# Side-chain replacements in a minibinder against ATP synthase subunit epsilon

The binder covers a surface of β-strands and adjoining loops on the F0F1 ATP synthase epsilon subunit from the Parcubacteria group, a patch that mixes aliphatic and polar side chains. The 82-residue minibinder meets it with two helices and a loop.

Target sequence (possibly one domain of the protein): MNLLQLTVSRVDAPVFDGEVVSVHVPGVAGDMEIMANHEALISPLKAGVIRVDLENGETNRYDIESGTLEISNNHATILI

Starting binder: SSLEELERAIKLRLQEDYAEDLAEYMQSVIEKAYRRSGVSSPEDFSFSNLSEEEKQEVFRYARRKKREYKRELREEIEELRQ

The predicted pose of the binder on its target:
Amino acid sequence: MNLLQLTVSRVDAPVFDGEVVSVHVPGVAGDMEIMANHEALISPLKAGVIRVDLENGETNRYDIESGTLEISNNHATILI
Amino acid sequence: SSLEELERAIKLRLQEDYAEDLAEYMQSVIEKAYRRSGVSSPEDFSFSNLSEEEKQEVFRYARRKKREYKRELREEIEELRQ
């Protein structure tokens, strides 16, 4: 099973950095689920909850007001 | 109240404008770095490949634009309530 490299950061302050099974984000155009080897994209995010599913079965949740998702090369970066 | 709904709509609009503006800026920074990189495919070049200086440029932009949209929100709400 391939894992996604995920970085979630508030303006220079780290929130999360590590390998994940999936991340669910509130895209402006609709909710999205991102997994390993997702096609490249950049997407604005609206208010809602980011859900991060870890390999060990744990889930992290982050409330956001806005943000931006960038994916390429099996690395997702979320700036909030 | 209809005033509360209008205030909420203004907030949502400005939040989305900020998110879209940041996405466009990130894309422009990544594209410029990609063109200098010699990497054969843009799909192999991501935010994580930026130098620390380039990442900090994006973070500085994000901080400035967030402050600007919060200021604009406050001004629009205050003007609406008068």

All structures and binding effects here are model predictions, and experiments might show otherwise. Each mutant is built on the best design so far and compared with it. Replacements are always in the binder.

## E43I+F45K

Loop residue Glu43 rests on target Ala40 and hydrogen-bonds through its backbone to target Ser72 and Asn73; the Phe45 backbone also bonds to Ser72. The mutant is predicted to bind about as strongly as the starting design and is not adopted. Ile43 bonds to and lies against Asn73, perhaps offsetting the loop's lost hydrogen bonds to Ser72.

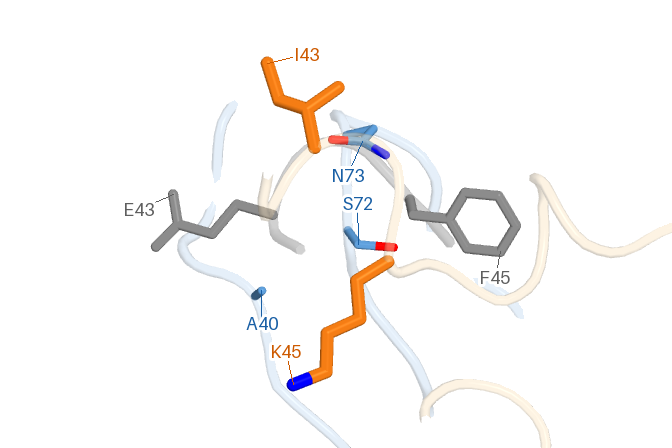
E43I+F45K near target Ala40, Ser72 and Asn73, with old side chains gray, new ones orange and target residues blue. Each close-up shows one of several predicted models, with close polar atoms joined by dashes; a bond that most other predictions lack is treated as absent in the text.

## F47V+Y69F

Phe47 lies against target Thr77 and bonds through its backbone to target Glu70, while Tyr69 grazes target Glu65 and Ser66. The predicted result is a large setback. No reliable complex emerges. Valine may be too short to fill the ring's place, though Y69F could contribute.

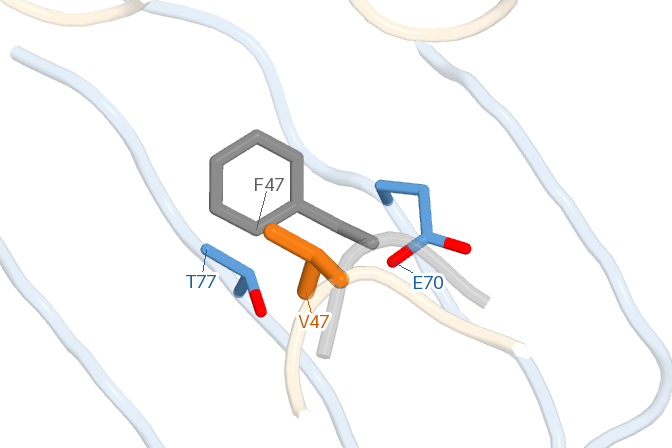
F47V near target Glu70 and Thr77.

## Q27A+E43K

Gln27, in the first helix, contacts target Ile42, and Glu43 meets target Ala40, Ser72 and Asn73. The pair weakens predicted binding. The binder's placement becomes uncertain, so the cause is unclear, although alanine offers less surface to cover Ile42.

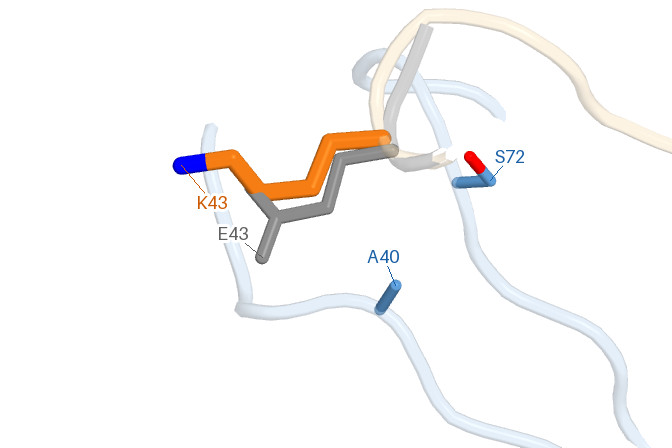
E43K near target Ala40 and Ser72.

## Y18F+D44G

Tyr18 only brushes target Ser66, as Asp44 does target Ser72 and Asn73. According to the prediction, this mutant binds worse than the starting design. Phe18 settles against Ser66 and Gly44 bonds to Asn73, but the Glu43–Asn73 backbone bond goes, as do binder Ala23's contact with target Thr68 and binder Lys70's salt bridge to target Glu65. Glycine may loosen the loop.

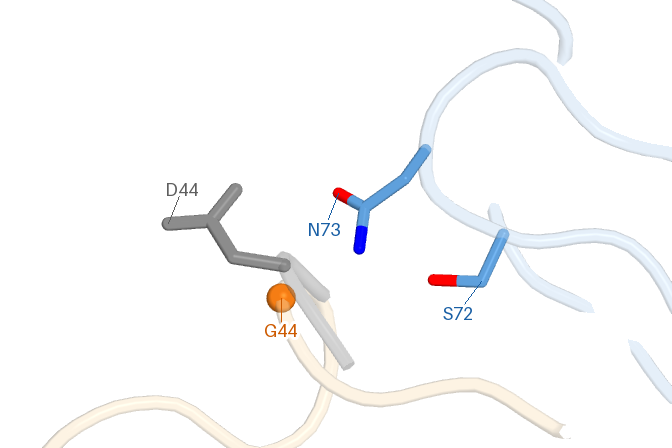
D44G near target Ser72 and Asn73.

## A23N+F47L

Ala23 sits against target Thr68, and Phe47 against target Thr77. The model points to a severe impairment and finds no dependable binding mode. Asparagine may crowd a close helix contact, leucine may substitute poorly for the ring, or both.

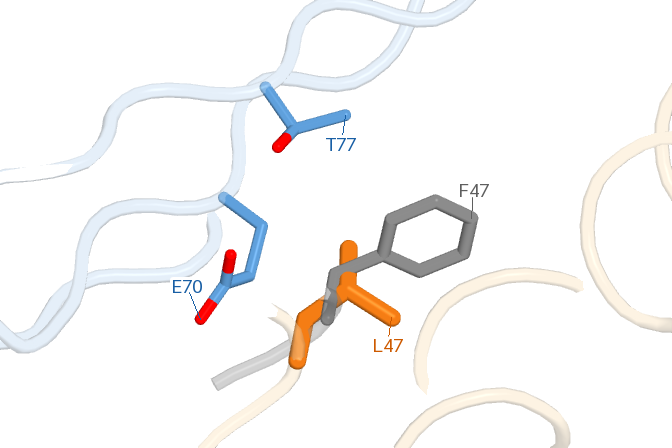
F47L near target Glu70 and Thr77.

## F47L+F59M

Phe47 covers target Thr77, and Phe59, in the second helix, covers target Leu79. This mutant is predicted to bind far more weakly, with no trustworthy arrangement of the complex. Both new side chains are hydrophobic, which suggests that ring size or rigidity matters at one or both positions.

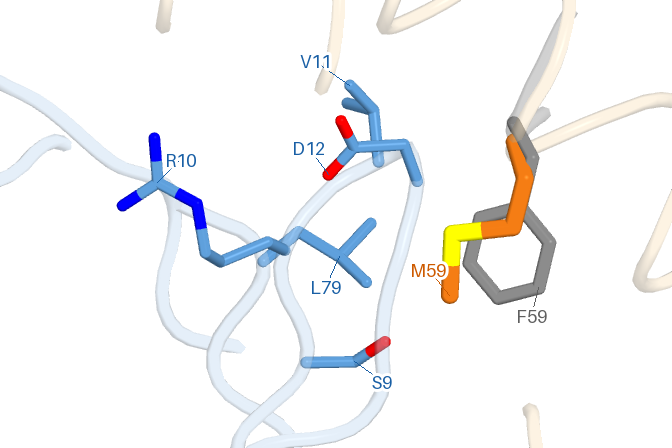
F59M near target Ser9, Arg10, Val11, Asp12 and Leu79.

## A19I+K70L

Ala19 nestles against target Pro44 and bonds through its backbone to target Thr68; binder Lys70 forms a salt bridge with target Glu65. The computed outcome is a major setback, and the docking is unresolved. Branched isoleucine may hold the helix too far from the strand, while leucine cannot pair with a charge.

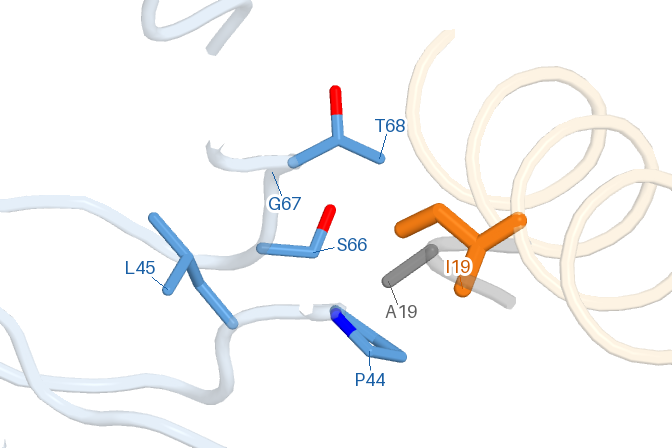
A19I near target Pro44, Leu45, Ser66, Gly67 and Thr68.

## F47Y+F59W

The two phenylalanines rest on target Thr77 and Leu79, respectively. Enlarging both makes the binder less potent in the prediction. Without a reliable complex the cause stays open, but the added hydroxyl or the wider indole may not fit.

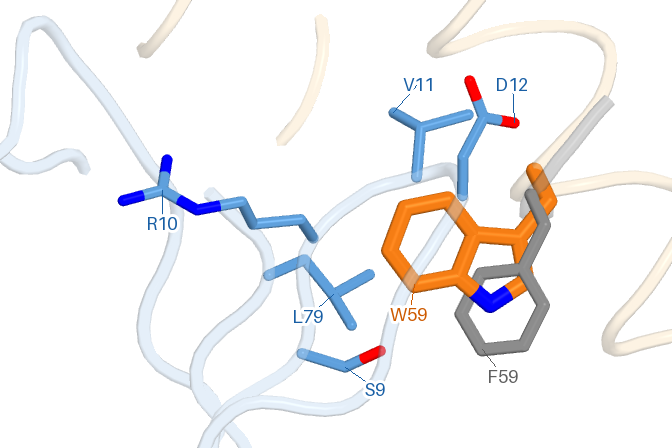
F59W near target Ser9, Arg10, Val11, Asp12 and Leu79.

## Q15N+Y18W

Gln15 lies against target Glu65, and Tyr18 makes only glancing contact with target Ser66. The model has this mutant binding far better, and it becomes the best design so far.

Trp18 spans target Val11, Ser66 and Ile80, and Ala19 gains contact with target Gly67. Asn15 only skims Glu65 and Ser66, and binder Lys70 loses its salt bridge. The broad indole probably buries hydrophobic surface that tyrosine leaves uncovered, although the two replacements are not tested apart.

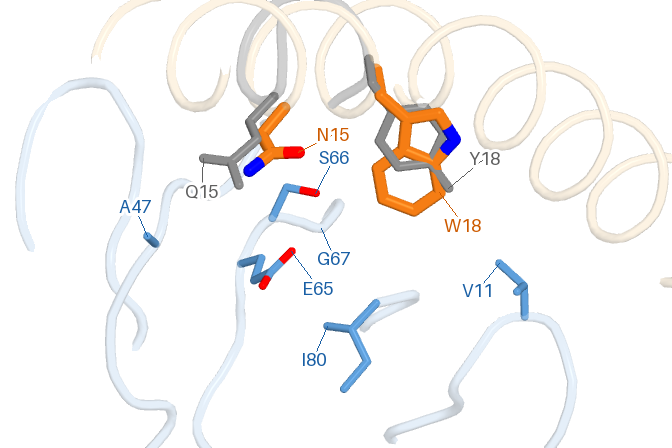
Q15N+Y18W near target Val11, Ala47, Glu65, Ser66, Gly67 and Ile80.

## F59Y+K66V

Phe59 contacts target Leu79, while binder Lys66 just reaches target Ile80. A large impairment is predicted, with no convincing placement of the binder. The new hydroxyl could be responsible, or valine, which is shorter than lysine and less suited to a helix.

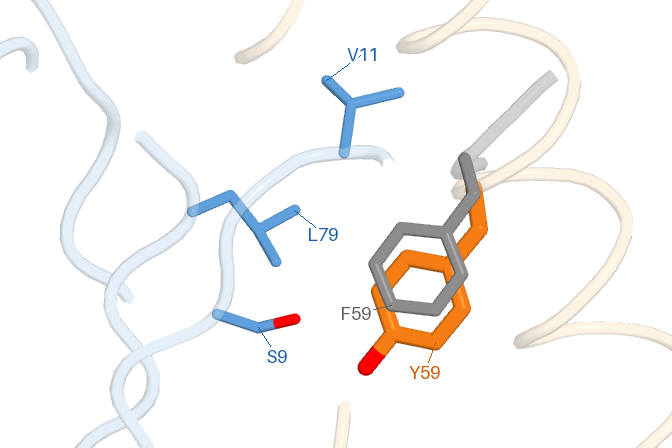
F59Y near target Ser9, Val11 and Leu79.

## W18H+E20F

Trp18 covers target Val11, Ser66 and Ile80, and Glu20 lies on target Pro44. This mutant is expected to bind much more weakly, and its orientation is uncertain. Smaller, more polar histidine probably covers the hydrophobic patch poorly, and Phe20 may add crowding.

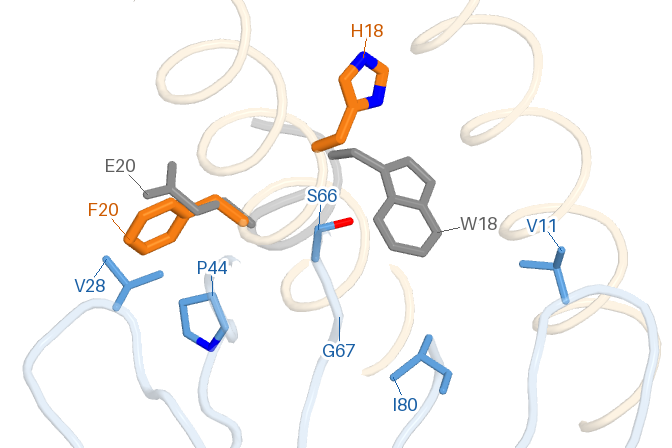
W18H+E20F near target Val11, Val28, Pro44, Ser66, Gly67 and Ile80.

## F47L+S48D

Phe47 contacts target Glu70 and Thr77, and Ser48 touches target His75. The prediction is a substantial setback. Leu47 keeps Glu70 but leaves Thr77, and Asp48 finds no lasting partner. The binder shifts: Met26 and Ile30 come off Glu70, and Gln27 comes off target Ile42. These loop positions therefore seem to help seat the first helix.

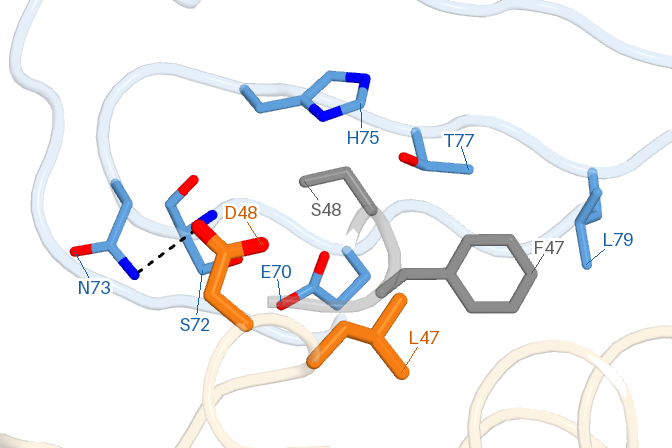
F47L+S48D near target Glu70, Ser72, Asn73, His75, Thr77 and Leu79.

## L22F+E43Q

Leu22 fits against target Thr68 and Leu79, and the Glu43 backbone bonds to target Ser72 and Asn73. The pair sharply reduces predicted potency and leaves no well-defined complex. Since glutamine could keep those backbone bonds, excess bulk at position 22 is the likelier cause.

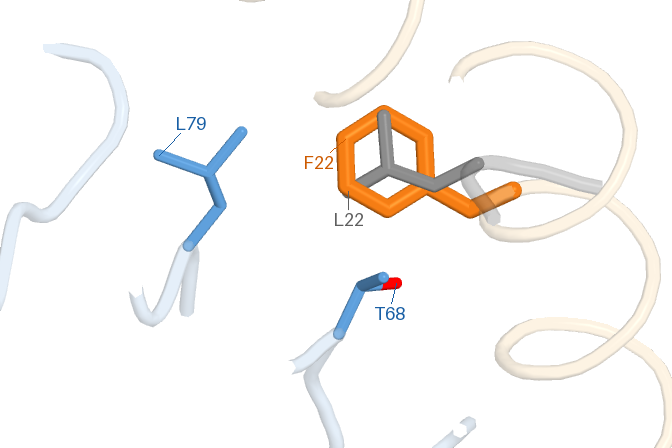
L22F near target Thr68 and Leu79.

## P42R+F59Y

Binder Pro42 grazes target Ser72, and Phe59 rests on target Leu79. According to the model, this mutant binds better, and both replacements are carried forward.

Tyr59 keeps Leu79 and adds target Val11, while Arg42 stays marginal. Hydrogen bonds from Glu43 to Ser72 and from Arg63 to the Val11 backbone disappear. Wider coverage by tyrosine may explain the gain, though Arg42 could contribute. The earlier F59Y+K66V loss now looks more attributable to K66V.

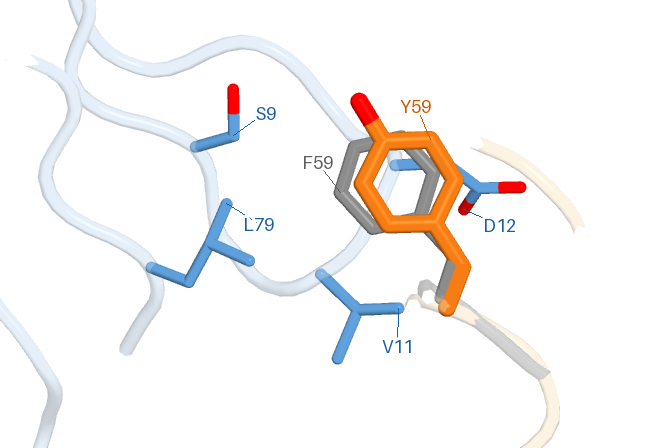
F59Y near target Ser9, Val11, Asp12 and Leu79.

## R42Y+F47L

Arg42 lightly touches target Ser72, and Phe47 meets target Glu70 and Thr77. The computed effect is an impairment. Tyr42 has no persistent contact, while Leu47 retains both partners. Some contacts form, including binder Met26 with target Ile42, but Glu16 leaves target Val28, and Met26 and Ile30 again leave Glu70. That recurrence suggests the Phe47 ring supports the neighboring helix.

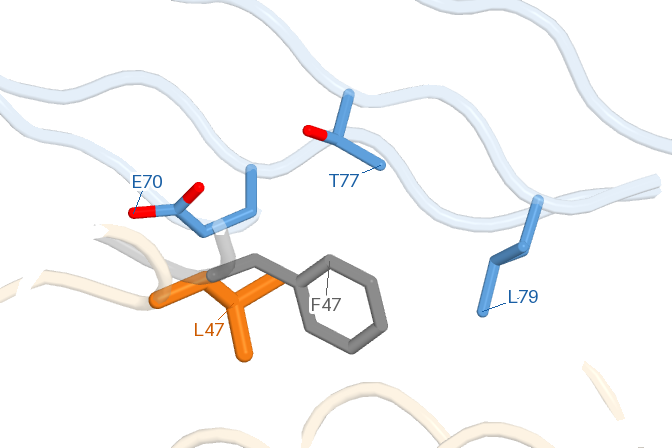
F47L near target Glu70, Thr77 and Leu79.

## E43P+F45N

Glu43 touches target Ala40 and shares a backbone hydrogen bond with target Asn73; Phe45 bonds to target Ser72. This mutant is predicted to bind more weakly. Asn45 keeps its bond and Asp44 meets Asn73, but Pro43 disengages and Ser46 leaves Ser72. Proline lacks an amide hydrogen and restricts the backbone, which may distort the loop.

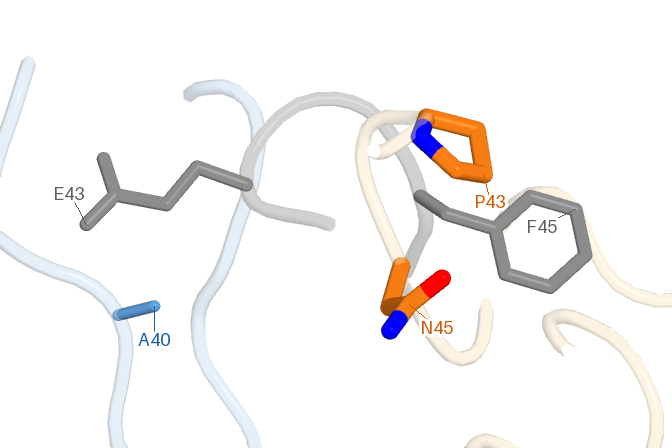
E43P+F45N near target Ala40.

## Y25K+N49D

Neither Tyr25 nor Asn49 is in sustained contact with the target. The predicted result is an improvement, and this mutant becomes the best design so far. Lys25 and Asp49 also stay clear of the target, and Ala19 loses target Gly67, so the contacts do not explain the gain. An effect on the binder's own fold is possible.

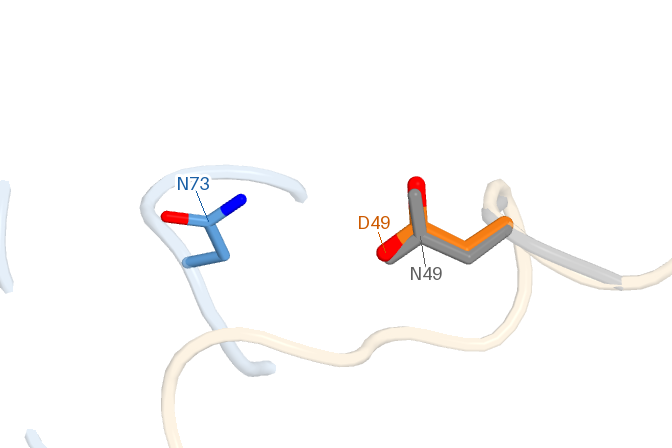
N49D near target Asn73.

## E20Q+A62V

Glu20 lies on target Pro44, and Ala62 on target Val11. The pair makes the binder far less potent in the model. Both contacts fade to a light touch, although Ala23 now contacts and bonds to target Thr68. That the larger valine makes less contact suggests it pushes the second helix away, but E20Q may share responsibility.

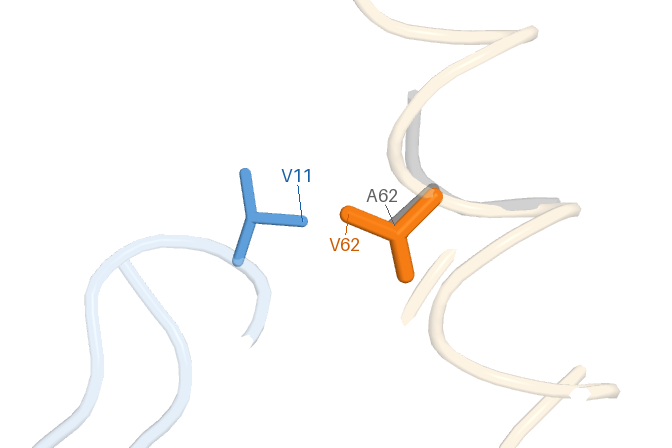
A62V near target Val11.

## The final design

The best design overall carries Q15N+Y18W+Y25K+P42R+N49D+F59Y. It is predicted to bind far better than the starting design, with a confidently modelled interface.

Final binder: SSLEELERAIKLRLNEDWAEDLAEKMQSVIEKAYRRSGVSSREDFSFSDLSEEEKQEVYRYARRKKREYKRELREEIEELRQ

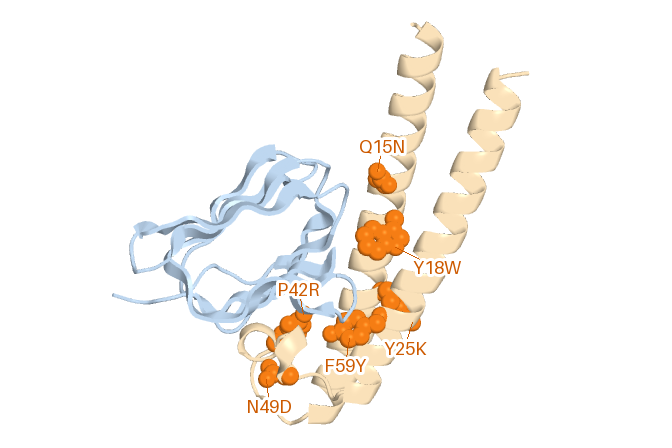
The whole final complex, with the target pale blue, the binder pale orange and side chains that differ from the start as orange spheres.

## What the predictions favor on this target

Because replacements come in pairs, preferences at single positions are inferences. The predictions favor three aromatic side chains on the binder: tryptophan at 18 over target Ser66 and Ile80, phenylalanine at 47 on target Thr77 and Leu79, and tyrosine at 59 across target Val11, Asp12 and Leu79. Every mutant that replaces Phe47 has weaker predicted binding.

Close approaches appear to need small residues, namely Ala19 at target Pro44 and Thr68, and Ala62 at target Val11. Leu22 and Met26 supply aliphatic cover for Thr68 and Leu79, with Glu20 on Pro44 and Gln27 on target Ile42. The loop from 43 to 48 contributes backbone hydrogen bonds to target Glu70, Ser72 and Asn73, and Ser48 bonds to target His75. Binder Lys11 and Arg63 pair with target Glu65 and Asp12, respectively. Lys25 and Asp49 are favored together without touching the target.

The predictions argue against added bulk at binder positions 19, 22, 23 and 62, a smaller side chain at 18 or 47, methionine or tryptophan at 59, valine at 66, and proline at 43, glycine at 44 or aspartate at 48.